# Designing a minibinder against a DUF1307 protein

The target is a DUF1307 domain-containing protein from Erysipelotrichaceae.

Target sequence: MKKKMVMFCMVLLLAACQGSAKDKNVSCEFDSGASGVTEKVDVTYDSDKKVKSLIVSQEAALADYLFEDYEVKELEQLYKDKYVNPNKKQEGLTFDISVDEKAKKLSVKVEVDTSKVSEADMTELGLNDFKKVDDLVKGLKANNYTCGKIK

Starting binder: NSAEDALGPGIFSPRELLTFQGQLSYNKMKKDAVDNPKIKALLDVATKALEAYAKGEITFDEFEEKFDILYAAVEAKRAAQQ

Here is the predicted structure of the unmutated complex.
């Protein structure tokens, strides 16, 4: 009994360490060209090709004249209000929104924990087929993203 | 499909994002059109371009050109009032 429990605990410990080392990554990128918007989706998935997390990064060039009429913090708040619903708990989503006046650039980052996020919230983010990496990458490629290889 | 209409990862499409930029600019320039027929006319042109861009009927460059013309007139008006 105790000898089996010791072996079982050692196997579980090794599997947990190897499981973490077995997580894989793929990135998909999109560039709108002349309109100055770029997007990147960094996907973490496990050995069963199940998506564990996503980092979605969007960057947009901002017109110079916006900074003539708006303070940087005012712009950041207006963009935060656009992306984040203050009346809704968006569990599993973390937003980071910033405006860089020198670079004339908006940066939006959304971190997604797939163990906590609702399907409804993922649908609002346009990520309906997010659970398996192959389906996620196929959907992104269909929307003109260029993706790395899945392995 | 244009690149601007990408329905990717649930962040607003480039079209939606750039349309919002136009809306922010419009909101600040409305006051410059008050009792100014030239700026009012340019604002009306820019507003129609913004609506057309949002619907995918014109390019980003066509939309941005109308706002550049409007801002040049607004800047000239503001400078004259100093």

All structures, and all verdicts on whether binding rises, falls or holds, are computed rather than measured.

## Trial 1

Problem: The starting binder is the first reference. Does F12S+Y71M, in its loop and helix 4, sacrifice binding strength?

Solution: Yes, predicted strength drops, so the reference stays. Binder F12 lies against target K82 and Y83, and its backbone hydrogen-bonds to target Q58. Serine gives up these interactions, and the binder shifts. Since M71 still meets target Y65, losing the loop's aromatic ring is the likelier cause.

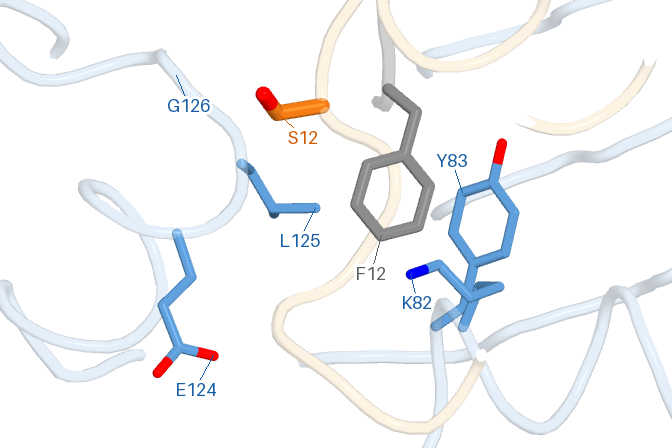
F12S near target K82, Y83, E124 and L125, with the old side chain gray, the new one orange and target residues blue. Throughout, dashed lines are the polar contacts of just the one model drawn; the text follows the consensus of the predictions, so the two can differ.

## Trial 2

Problem: If F60N+Y71F, both in helix 4, were built, would it beat the reference at binding?

Solution: Probably not; they are predicted to be even, and neither substitution is kept. Binder position 60 lets go of target S35, while F71 rests against target Y65 and E68. Neither the F60 ring nor the Y71 hydroxyl seems essential in this design.

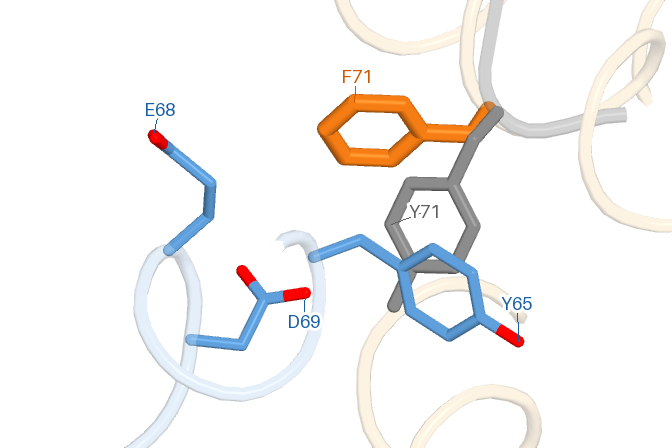
Y71F beside target Y65, E68 and D69.

## Trial 3

Problem: Does G10L+Y71V, in the loop and helix 4, make a stronger or weaker binder than the reference?

Solution: Neither; it is modelled as on par, and the reference stands. Binder G10 makes a backbone hydrogen bond with target L125. Leucine's backbone bonds instead to target E39 and Y145, while its side chain reaches the hydrophobic V56 and L127. However, binder V71 loses target Y65, and binder P9 loses target L127 and Y145, so gains and losses may cancel.

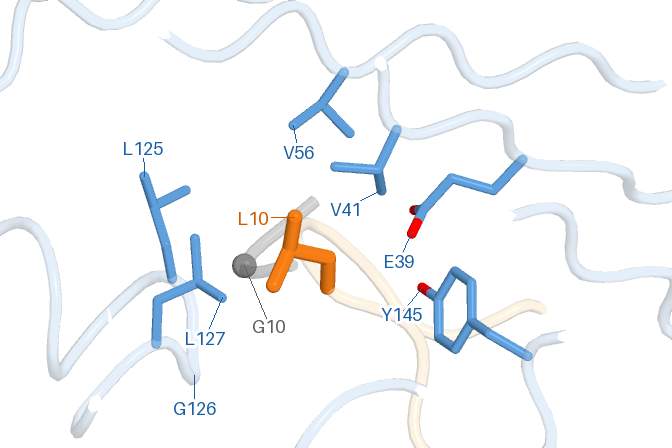
G10L among target E39, V56, L125, L127 and Y145.

## Trial 4

Problem: Does F20W+Y71V, in helices 2 and 4, sacrifice binding strength?

Solution: Yes, computed binding weakens, and the pair is dropped. Binder F20 nestles against target L78, Y79 and K82, whereas tryptophan loses L78, perhaps because its larger ring fits poorly. V71 retains contact with target Y65, but binder S25 does not, so the cost may be shared.

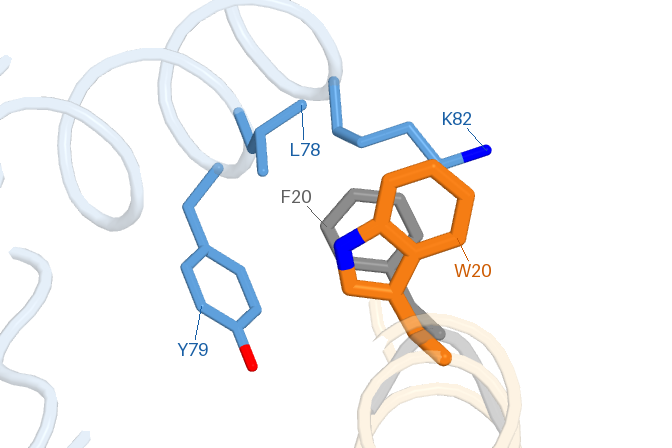
F20W against target L78, Y79 and K82.

## Trial 5

Problem: Would a variant carrying G8S+P14V, in the loop and helix 2, outbind the reference?

Solution: Probably not; a tie is predicted, leaving the reference unchanged. Binder S8 adds a hydrogen bond to target E39 and contact with F30. V14 covers the same target residues as proline: F30, S32 and V37. Contacts lost by binder A6, P9 and L18 may offset the new bond.

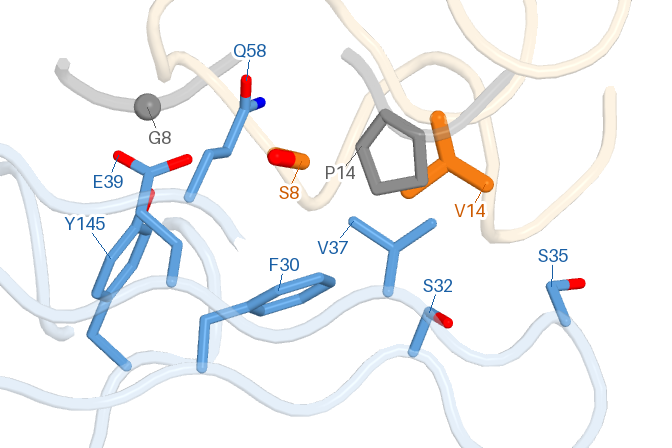
G8S+P14V near target F30, S32, V37 and E39.

## Trial 6

Problem: Is the E4Y+Y71M variant, altered in helices 1 and 4, a stronger or weaker binder?

Solution: Neither, by prediction, so it is set aside. Binder E4 only grazes target S35, and tyrosine finds no lasting partner. M71 maintains contact with target Y65. Its apparent harmlessness here supports F12S as the damaging substitution in trial 1.

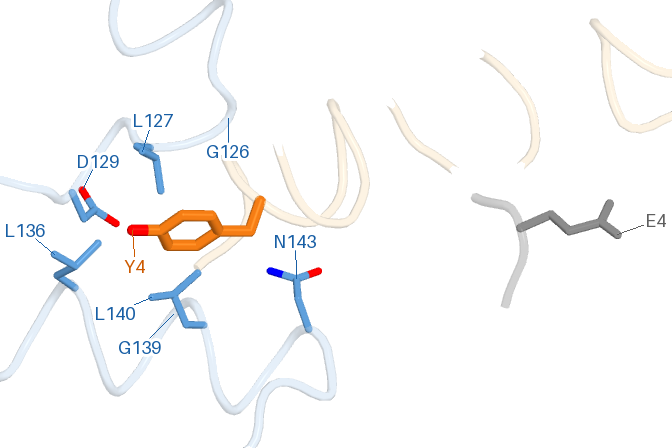
E4Y, with the old binder overlaid on the new pose and target L127, D129, L140 and N143 drawn.

## Trial 7

Problem: Does I11L+E75Q, in the loop and helix 4, cost binding strength?

Solution: No, predicted strength improves, and this becomes the reference. Binder E75 sits near target E68, both negatively charged, so neutral glutamine plausibly relieves repulsion. Binder I11 contacts target V56, Q58, Y83 and V110, while leucine retains only Y83 in this model. Charge relief is the more apparent explanation, although neither substitution is tested alone.

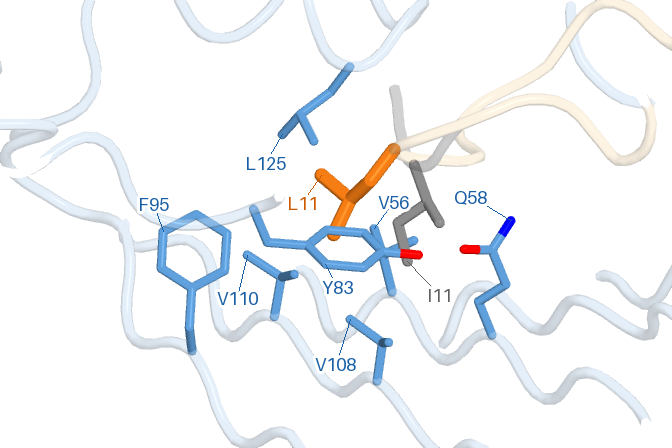
I11L among target V56, Q58, Y83 and V110.

## Trial 8

Problem: Assuming P9G+T47I, in the loop and helix 3, were built, would it beat the reference?

Solution: Probably not; it is predicted to fall far short and is discarded. Binder P9 sits among target V41, V56, L127, L140 and Y145, whereas T47 has no stable partner on the target. The variant cannot be placed reliably, so its contacts are unknown. Glycine may both remove hydrophobic contact and loosen the loop, though T47I could contribute.

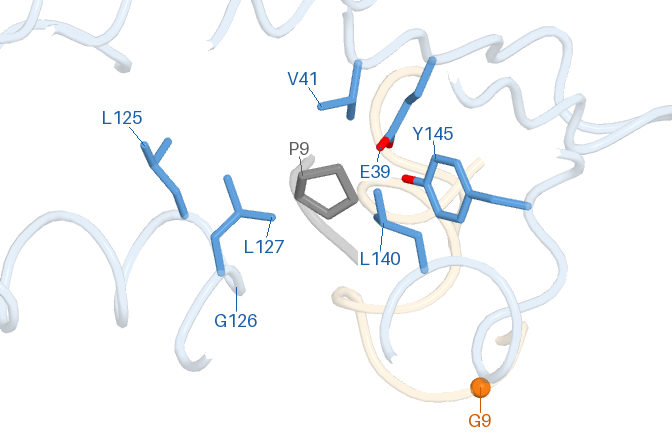
P9G, with the variant overlaid on the earlier pose, near target V41, L127, L140 and Y145.

## Trial 9

Problem: Does G10I+L17Q, in the loop and helix 2, give a stronger or weaker binder?

Solution: Stronger, as modelled, and both substitutions enter the reference. Where glycine merely brushes target L125, binder I10 fits against V56, L125, L127 and L140, with backbone hydrogen bonds to target E39 and Y145. Binder Q17 trades leucine's contact with target V37 for hydrogen bonds to Q58 and Y79 and packing against A60 and Y79. Both appear to match their surroundings, one hydrophobic and one partly polar, and the credit cannot be divided.

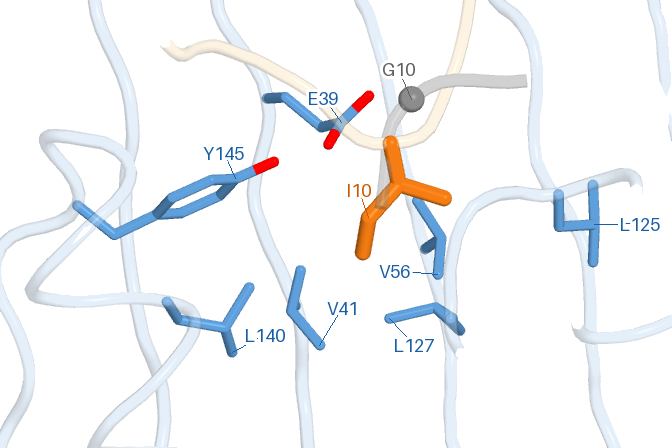
G10I among target E39, V56, L125, L127, L140 and Y145.

## Trial 10

Problem: Does F12Y+F67D, in the loop and helix 4, sacrifice binding strength?

Solution: No, predicted strength is preserved, and the reference stays. Binder Y12 reproduces phenylalanine's packing with target Y79, K82 and Y83 and its backbone bonds to Q58 and Y83, suggesting that either ring serves. Binder D67 loses target Y65, and binder K28 loses its salt bridge to target E74, without evident net cost.

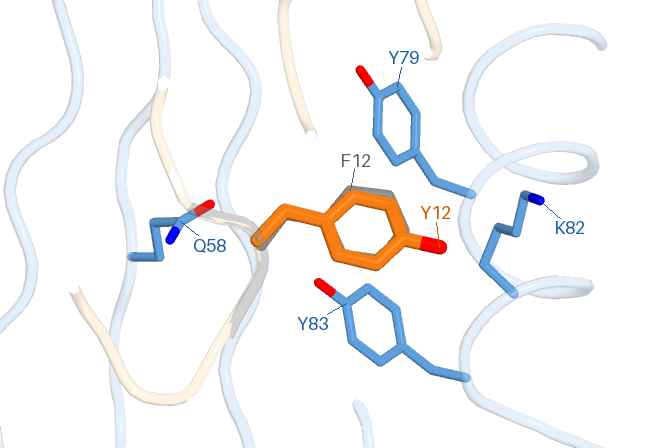
F12Y beside target Q58, Y79, K82 and Y83.

## Trial 11

Problem: If built, would I10V+Q17M, in the loop and helix 2, bind better than the reference?

Solution: Probably not; it is expected to fall short and is not kept. Binder V10 touches target E39 and Y145 but loses the backbone bonds to them, along with isoleucine's contacts to V56, L125, L127 and L140. Binder M17 lies against target V37, A60, Y79 and L106, without glutamine's hydrogen bonds. Either loss could explain the decline.

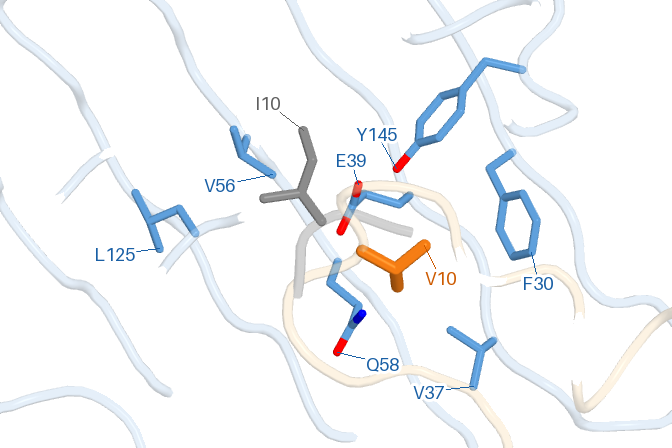
I10V near target E39, V56, L125 and Y145.

## Trial 12

Problem: Is the L7Y+L11Y variant, altered in helix 1 and the loop, a stronger or weaker binder?

Solution: Weaker, by prediction, so the reference holds. Binder L11 by now sits among target E39, V56, Q58, Y83, V108 and V110, with a backbone bond to E39. Tyrosine lies instead against target Y83, E124 and L125, perhaps being too large or polar for leucine's pocket. Binder positions 7 and 12 also lose backbone bonds to target N144 and Y83, respectively.

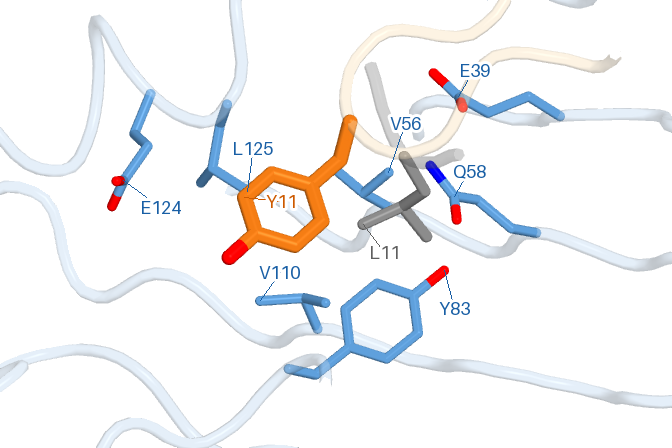
L11Y with target E39, V56, Y83, E124 and L125.

## Trial 13

Problem: Does P14N+M29Y, both in helix 2, give up binding strength?

Solution: No, computed strength improves, making this the reference. Binder N14 meets target S35 and V37 just as proline does. Y29 skims target Y65 and D69, where methionine has no lasting contact, and binder Y71 gains packing against target E68. These modest differences do not clearly explain the gain.

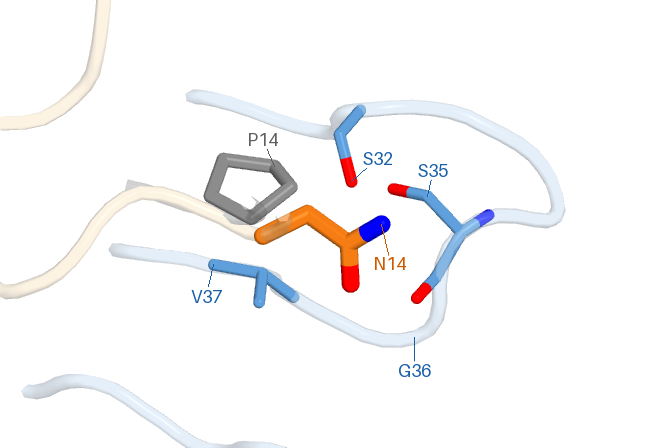
P14N beside target S32, S35, G36 and V37.

## Trial 14

Problem: Would a variant with I10Y+N14Q, in the loop and helix 2, beat the reference?

Solution: Probably not; predicted binding is weaker, and the pair is dropped. Binder Y10 loses isoleucine's backbone bonds to target E39 and Y145 and its packing with V56, L125 and L127. Because Q14 retains target S35 and V37, a poor fit of the bulky tyrosine seems the likelier cause.

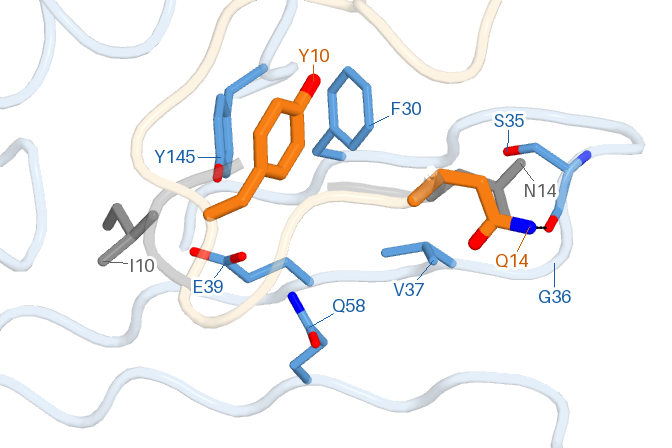
I10Y+N14Q near target S35, V37, E39 and Y145.

## Trial 15

Problem: Does L7V+S13F, in helix 1 and the loop, make the binder stronger or weaker?

Solution: Much weaker, as modelled, so the reference remains. Both positions make only glancing contact: position 7 near target N143 throughout, and position 13 with target V37 before and Q58 after. However, binder L11 loses its backbone bond and packing with target E39, suggesting an indirect disturbance of the loop.

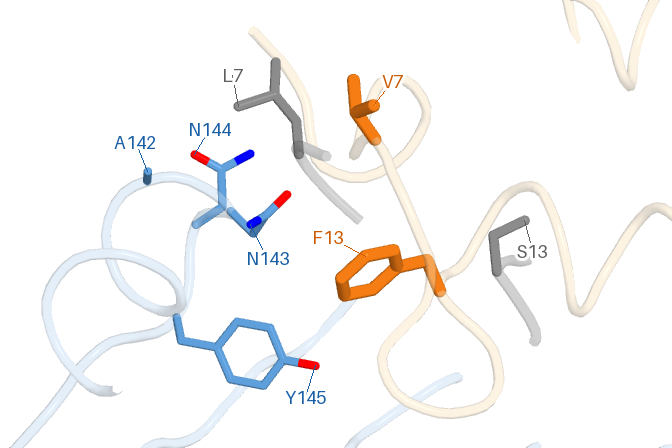
L7V+S13F with target A142, N143, N144 and Y145.

## Trial 16

Problem: Does A6S+G8L, in helix 1 and the loop, sacrifice binding strength?

Solution: No, predicted strength holds level, and the reference is unchanged. Binder position 6 loses a faint touch on target N143, while L8, like glycine, only brushes target F30 and N143. Both positions appear peripheral here.

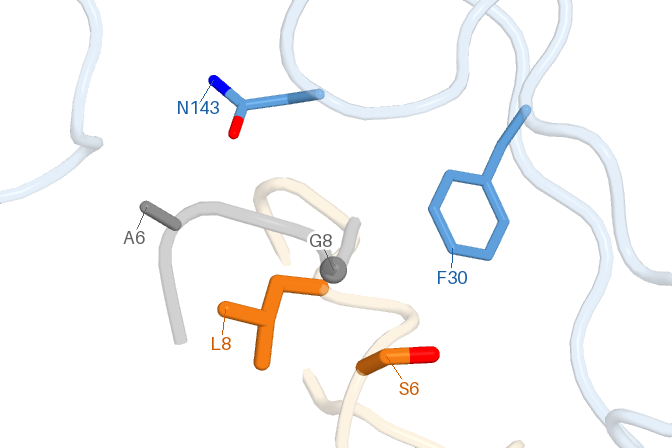
A6S+G8L near target F30 and N143.

## Trial 17

Problem: Assuming Y29T+F67V, in helices 2 and 4, were built, would it outbind the reference?

Solution: Probably not; it is predicted to fall far short and is rejected. Binder T29 loses tyrosine's light contact with target Y65 and D69, while V67 still meets Y65. Binder Y71 also loses its hydrogen bond to target E68. The contacts hardly explain so large a drop; two β-branched residues, which helices generally disfavor, may unsettle the binder.

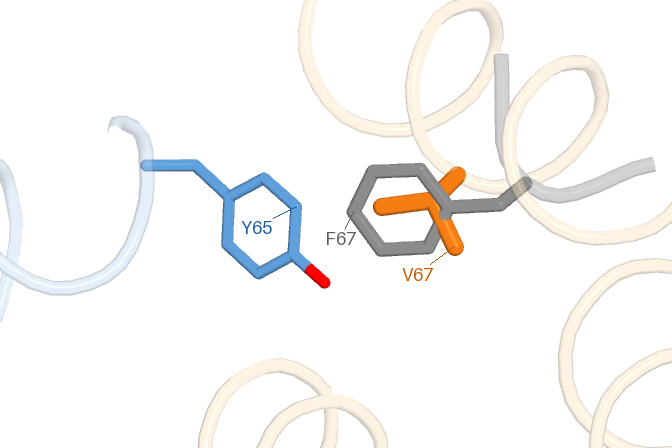
F67V beside target Y65.

## Trial 18

Problem: Is the L7F+Y71I variant, altered in helices 1 and 4, a stronger or weaker binder?

Solution: Weaker, by prediction, and it is not adopted. Binder F7 settles against target N144, which leucine only grazes. I71 keeps target Y65 but loses tyrosine's packing and hydrogen bond with E68. Those contacts are absent from the starting design, which may explain why replacing Y71 is tolerated there, although L7F could also be responsible.

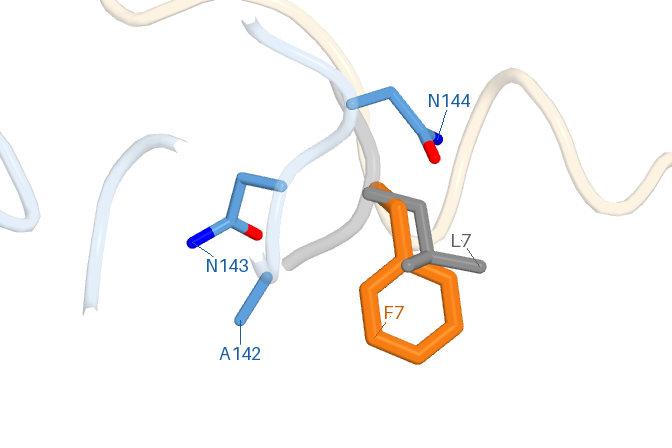
L7F beside target A142, N143 and N144.

## The best design

The reference from trial 13 is the best overall. It carries G10I+I11L+P14N+L17Q+M29Y+E75Q and is predicted to bind far better than the start, with a confidently modelled interface.

Final binder: NSAEDALGPILFSNREQLTFQGQLSYNKYKKDAVDNPKIKALLDVATKALEAYAKGEITFDEFEEKFDILYAAVQAKRAAQQ

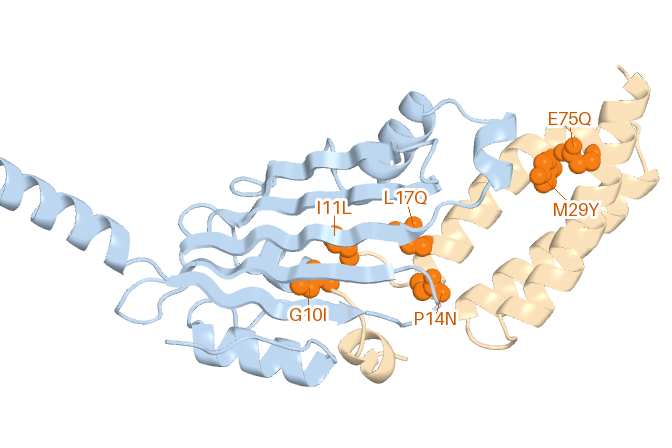
The final complex, with the target pale blue, the binder pale orange and side chains that differ from the start as orange spheres.

## What this target wants from a binder

Because substitutions come in pairs, preferences at single positions are inferences. The predictions favor a hydrophobic loop at binder positions 9 to 12, with proline at 9. Isoleucine at 10 reaches target V56, L125 and L127, leucine at 11 sits by target Y83, V108 and V110, and phenylalanine or tyrosine at 12 covers target Y79, K82 and Y83. The loop's backbone hydrogen-bonds to target E39, Q58, Y83 and Y145, so its shape probably matters too.

In helix 2, they favor glutamine at 17 to bond with target Q58 and Y79, and phenylalanine at 20 against target L78, Y79 and K82. Binder N14 and Y29 help as a pair, for unclear reasons. Binder Q21, L24, S25 and K28 contact the target between A61 and Y70, but are never varied.

In helix 4, the favored arrangement has neutral hydrogen-bonding side chains, Y71 and Q75, facing target E68, with the positive binder R78 paired to target D69.

The predictions argue against glycine at binder position 9, valine or tyrosine at 10, tyrosine at 11, serine at 12, tryptophan at 20 and a negative charge at 75. They also strongly disfavor L7V+S13F and Y29T+F67V, so light contact with the target does not make a position safe to change.